# A minibinder against a DUF302 domain-containing protein

Our target is a DUF302 domain-containing protein from a Chloroflexota bacterium: MFQVMLEFDEEWAVNDSHRVEGNFDCEIAVSPIIAKRRAGVYLAMHVTMMTLAGTPTLVVGERPVWRCPVYFNYLPLGEVGTLGTIEVDAQTGEAIPLTPEQISAMQERANAIATRLAPRAVAAV

Our starting design is a 67-residue minibinder: MDKEKAKKLLEELVQKAKKKHKEDAEDFEKLFKYFLNISPKADPEEFELLFLFVIKMFLEFLEDEED

Folding the sequences together gives this model.
Amino acid sequence: MFQVMLEFDEEWAVNDSHRVEGNFDCEIAVSPIIAKRRAGVYLAMHVTMMTLAGTPTLVVGERPVWRCPVYFNYLPLGEVGTLGTIEVDAQTGEAIPLTPEQISAMQERANAIATRLAPRAVAAV
Amino acid sequence: MDKEKAKKLLEELVQKAKKKHKEDAEDFEKLFKYFLNISPKADPEEFELLFLFVIKMFLEFLEDEED
């Protein structure tokens, strides 16, 4: 199962009631399974092998992308905590490169989670 | 674990994945070589974790349908 999201510029307050209607037509040449695979390879090489790309959401705007949540993957617990997001171009299948700042932020979050889950040199008495 | 047997098993899986998903073959080879580059620095427990992660990735790639 996958979800579809429409992105548009939002200028209205949340408490206003508005009707949204529109048509769009775009070619989706890359399946969510392929997008997830491409994201996973990218994350393992550029962030950490302890990552997992989650279920992609098709994001339709100027160009369609598969947006995947990025989880820290700690084998005893599985998916633990969100590190950010990664996008794969839904027409070409190429992972959209993370900036160095995005990579560093994901690595810092991963280290913080890892420290909480496997914290301790326990001093035995 | 026998690191040389583990690396050989992974190499076999990588070659199969490259044949199944030809458009990903270069990226799969880069990921394999990346694992070979970082694994010597890992202690035995870290090596086992890294190996389990990368093996799981390639087993899943082999279960994916061809595009």

The site follows a target helix, from I33 and I34 past the positively charged K36, R37 and R38 to the nonpolar V41, A44 and M45. Beyond lie M49, M50, N73 and L75. The binder meets this surface mainly with its helices 2 and 3.

Every structure and binding outcome here is computed, not measured. We compare each variant with the incumbent, the best design so far.

## The target's methionines and their surroundings

We begin with Y34I, whose predicted binding falls far below the starting design's. Binder Y34, on helix 2, lies against target M45 and M49, and with isoleucine the model cannot place the binder confidently. Perhaps the short, branched side chain lacks the reach.

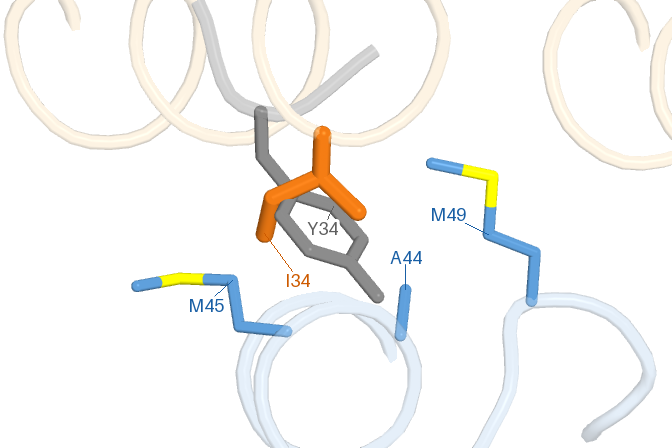
Y34I beside target A44, M45 and M49, with the old side chain gray, the new one orange and target residues blue. The close-ups each come from a single predicted structure, whose polar contacts are dashed; the description keeps to bonds found in a majority of the models.

The V54F variant is predicted to be a worse binder than the incumbent. Binder V54, on helix 3, only grazes target M49, and phenylalanine leaves the docking uncertain. There may be too little room for a ring.

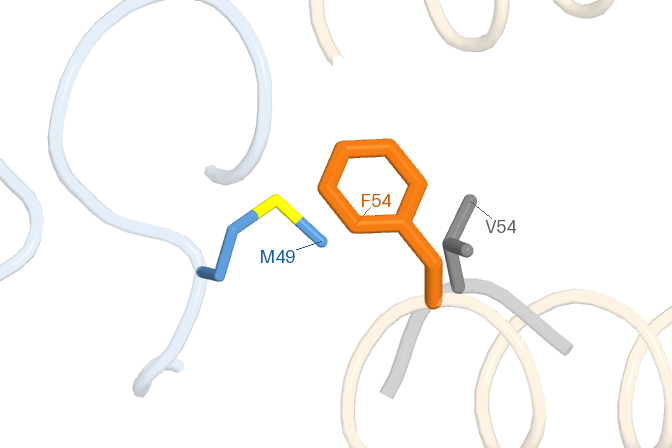
V54F beside target M49.

All told, Y34Q is expected to bind more weakly. The binder tyrosine's contacts with target M45 and M49 give way to an unresolved complex. Glutamine's short stem and polar amide may cover these methionines poorly.

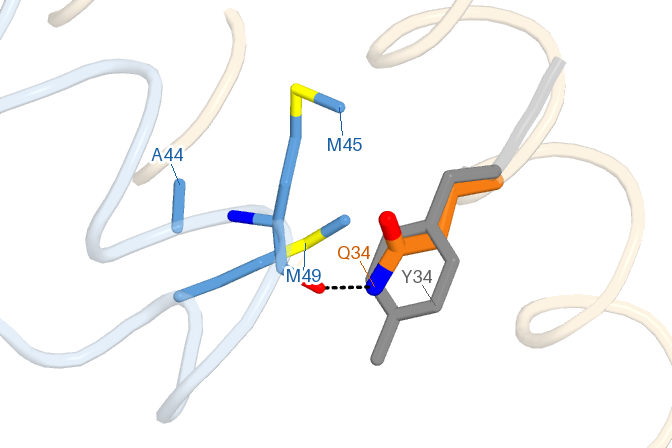
Y34Q beside target A44, M45 and M49.

By the model's reckoning, F35M with D64N makes a far weaker binder. Binder F35 rests on target M49, while D64, in the tail, touches target I33 and forms a salt bridge with R37. The variant gives up both ring and charge and has no reliable placement, so we cannot apportion the blame.

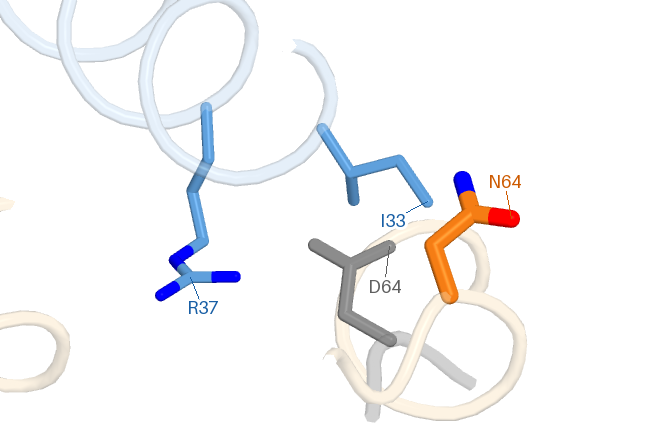
D64N near target I33 and R37, with the variant laid onto the earlier design's pose.

Introduced into the incumbent, L50M produces a predicted gain in binding. Leucine and methionine both touch target M49 from helix 3, but now binder V54 settles against it too. The flexible, unbranched methionine may permit a closer fit. We carry L50M forward.

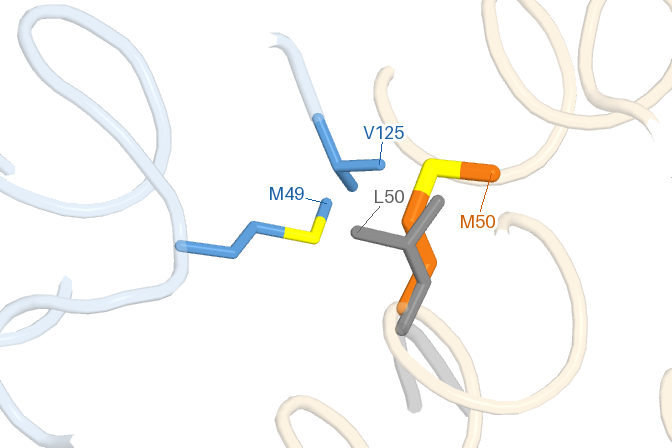
L50M with target M49 and V125.

## Around target R37 and V41

Computed binding after F61M is much weaker. Binder F61, on helix 3, leans on target R37 and V41, and methionine yields no trustworthy complex. A flat ring can lie along an arginine, and hydrophobicity alone may be no replacement.

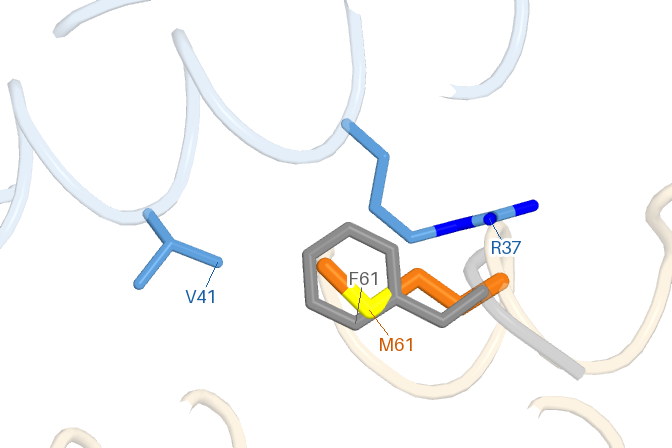
F61M beside target R37 and V41.

The F28M variant also badly underperforms the incumbent in prediction. Binder F28 meets the same target R37 and V41 from helix 2, and its replacement leaves the binding mode unclear. The ring probably offers a broad, rigid surface that methionine lacks.

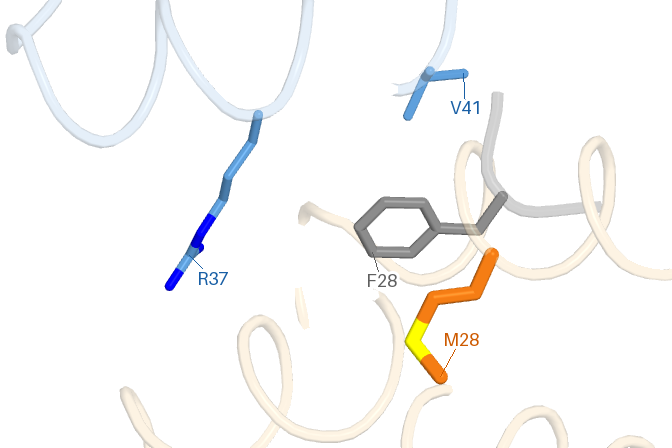
F28M beside target R37 and V41.

Next comes F61Y, predicted to be a better binder than the incumbent. Tyrosine keeps the contact with target R37 but drops V41. Binder D27 now touches V41, binder E23 hydrogen-bonds with target R38 through a backbone atom, and binder L31 leaves target M45. The new hydroxyl has no evident partner, so the benefit may come from this resettling. F61Y stays.

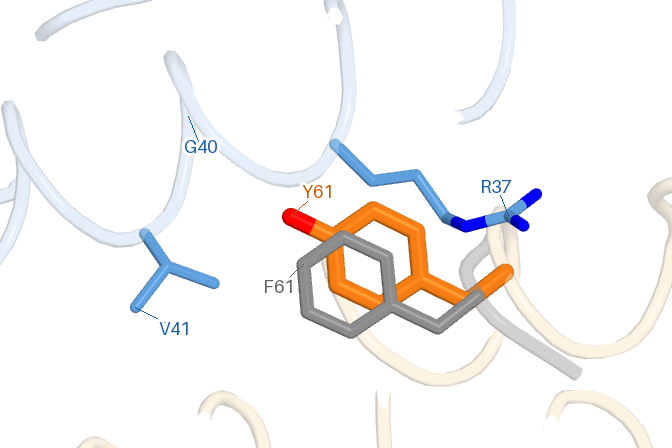
F61Y with target R37, G40 and V41.

At the same position, Y61L is expected to bind far more weakly. Tyrosine lies along target R37, whereas leucine gives no dependable docking. Taken with the methionine result, this suggests that binder position 61 needs an aromatic ring.

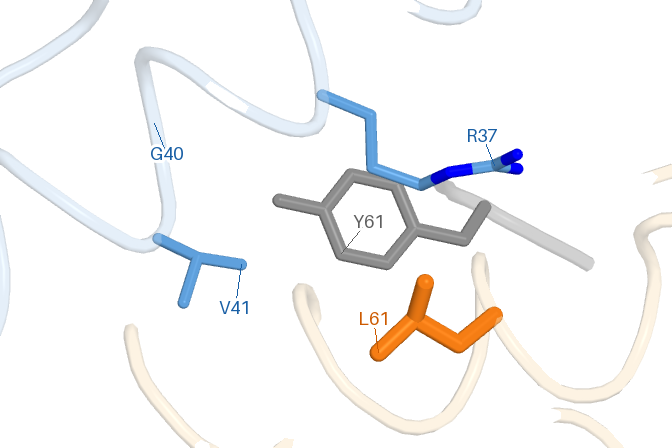
Y61L with target R37, G40 and V41.

## Helix 3 and the target's N73 loop

By the model's reckoning, F53G with K56N makes a stronger binder. Binder F53 covers target M49, M50, N73 and L75; glycine gives up that packing but makes a backbone hydrogen bond to N73. Binder N56 also hydrogen-bonds to N73 and keeps the lysine's contact with L75.

Elsewhere, binder L31 gains target A44 and M45, and binder I38 reaches M49. Binder E23 loses its bond to target R38, and binder L52 leaves L75. Removing the ring may let the helix approach more closely, though neither substitution is tested alone. We keep both.

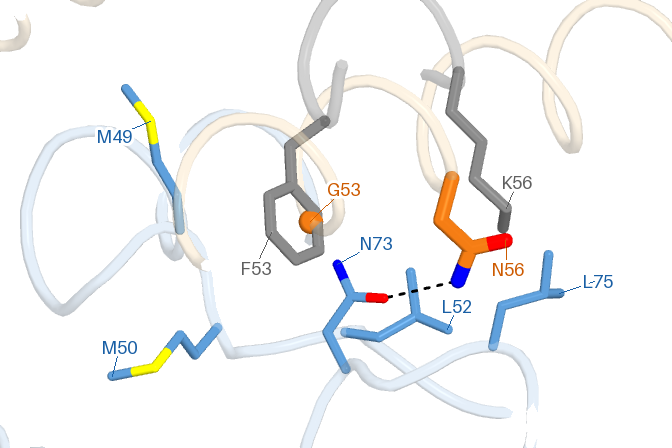
F53G and K56N with target M49, M50, L52, N73 and L75.

Introducing L59T produces no net change in predicted binding. Neither side chain at this helix 3 position touches the target consistently, which may explain the tolerance, although binder N56 slips off target L75. We retain leucine.

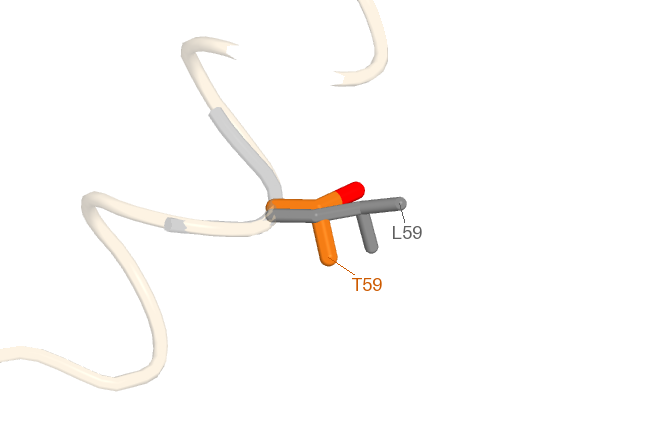
L59T, with no target residue close enough to draw.

## The charged rim and the nonpolar center

Computed binding after H21F with E45K is much weaker. Binder loop position 21 still touches target R37, and position 45, previously without a steady partner, reaches target A118. Binder Y61 gains a hydrogen bond to the backbone of R37. However, binder L31 loses target V41, and binder D64 loses both I33 and its salt bridge to R37. Those losses may outweigh the gains, but we cannot tell which substitution causes them.

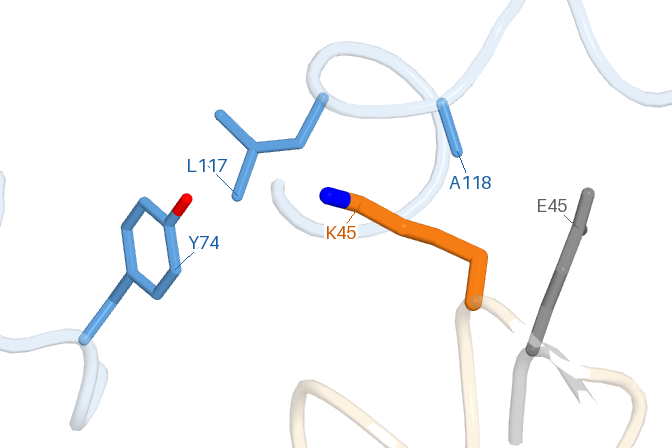
E45K with target Y74, L117 and A118.

The E23V variant's predicted binding falls far short of the incumbent's. Binder E23, on helix 2, now forms a salt bridge with target R37, and valine leaves the complex poorly defined. A small nonpolar group presumably cannot stand in for that charge.

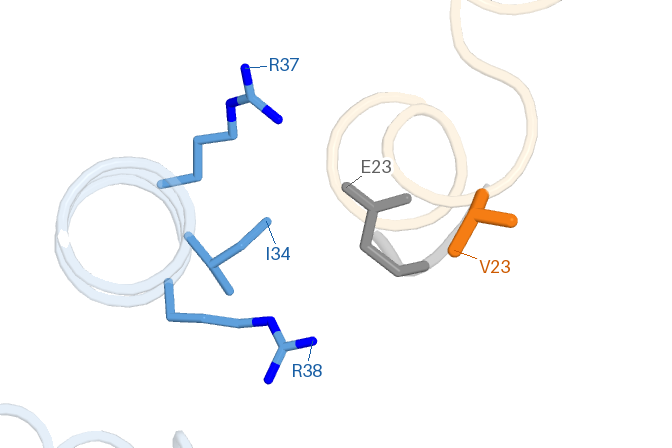
E23V near target I34, R37 and R38.

Y34K is predicted to be about as good a binder as the incumbent. Lysine keeps the tyrosine's contacts with target M45 and M49 and adds a hydrogen bond to the M45 backbone. Binder E23, D24 and F28 gain contacts with the target's arginines, while binder D27 and L31 leave V41 and K30 leaves M45. Lysine's long carbon stem may supply coverage that isoleucine and glutamine lack. The incumbent keeps its tyrosine.

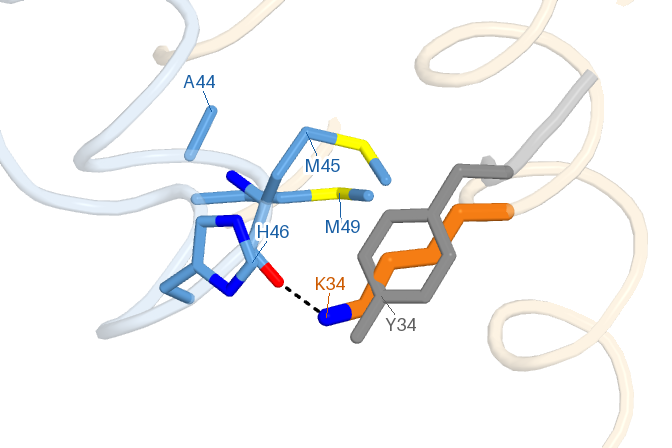
Y34K with target A44, M45, H46 and M49.

All told, I38L is expected to bind much as the incumbent does. Binder I38, on helix 2, sits against target M49; leucine only brushes it, and binder D27 loses target V41. These contacts seem to contribute little, and isoleucine stays.

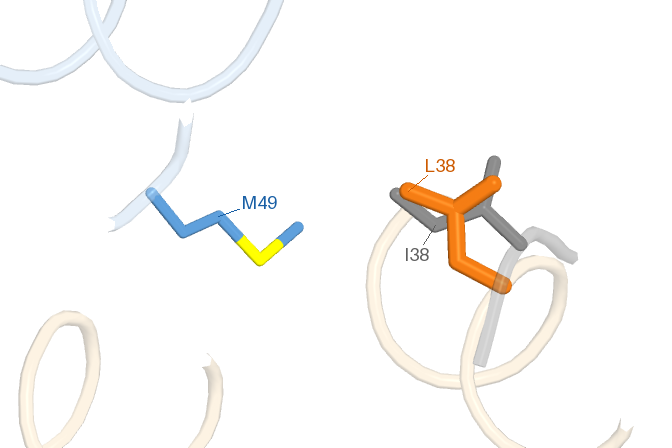
I38L beside target M49.

By the model's reckoning, E23Y with E60I makes a far weaker binder. Binder E23 pairs with target R37, and E60, on helix 3, with target K36. With both acids gone, no convincing arrangement emerges. Lost charge pairing is plausible, but the share due to E60I is unknown.

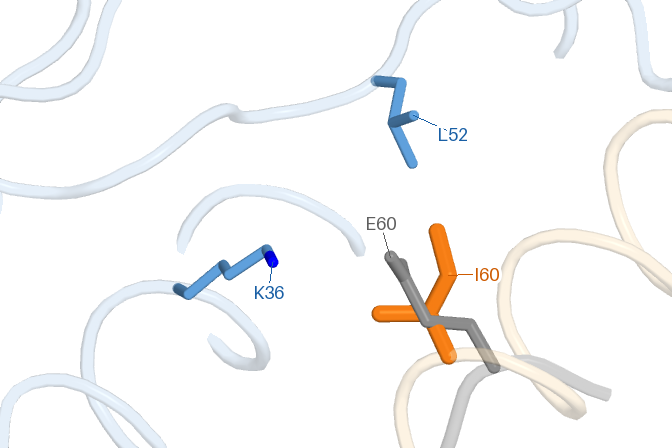
E60I near target K36 and L52.

Introduced into the incumbent, M57Q produces a predicted loss in binding. Binder M57, on helix 3, fits over target G40 and A44. Glutamine instead hydrogen-bonds to the backbone of target T51, and binder D27 and L31 both lose V41. The new bond apparently does not repay the lost nonpolar packing.

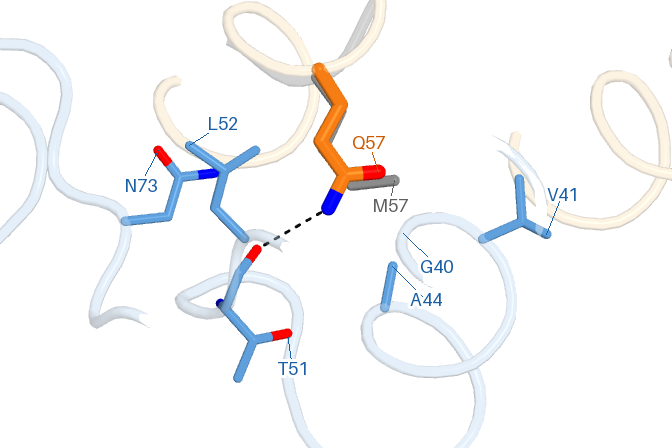
M57Q with target G40, V41, A44, T51, L52 and N73.

Computed binding after D24I is much weaker. Binder D24, on helix 2, forms salt bridges with target R37 and R38, whereas isoleucine scarcely reaches R37. Binder D27 picks up a salt bridge to R37, but binder H21, F28 and K30 lose target R37, V41 and M45, respectively. The aspartate probably helps hold this helix in place.

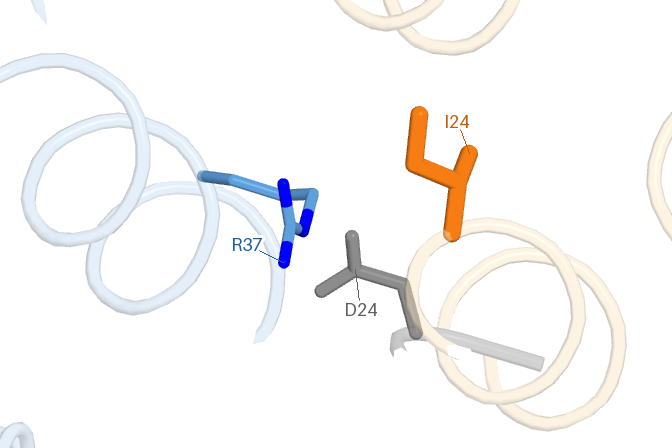
D24I near target R37, with the old binder laid onto the new pose.

## What this target wants

The best design overall carries L50M, F53G, K56N and F61Y. It has a confidently modelled interface and is predicted to bind far better than the starting design.

Its sequence is: MDKEKAKKLLEELVQKAKKKHKEDAEDFEKLFKYFLNISPKADPEEFELMFLGVINMFLEYLEDEED

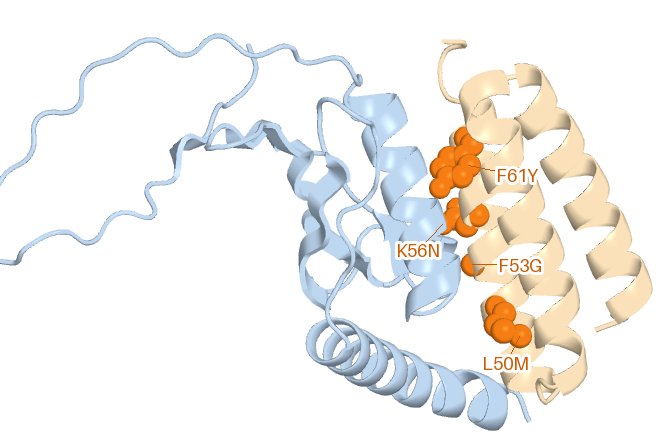
The final complex, with the target pale blue, the binder pale orange and side chains that differ from the start as orange spheres.

At the target's basic end, the predictions favor acids at binder positions 23 and 24, facing R37 and R38. Binder E60 and D64 also form salt bridges, though they are only altered alongside other substitutions. Near target R37 and V41, the model prefers aromatic rings at binder positions 28 and 61, with tyrosine ahead of phenylalanine at 61.

Around the target's methionines, it favors a long side chain at binder position 34, either tyrosine or lysine, with methionine at 50 and a compact valine at 54. Binder M57 suits the nonpolar surface at target G40 and A44, and binder G53 and N56, taken together, suit target N73.

The predictions argue against trading those acids for nonpolar residues, replacing those rings with aliphatic chains, putting a ring at 54, or placing an amide at 34 or 57.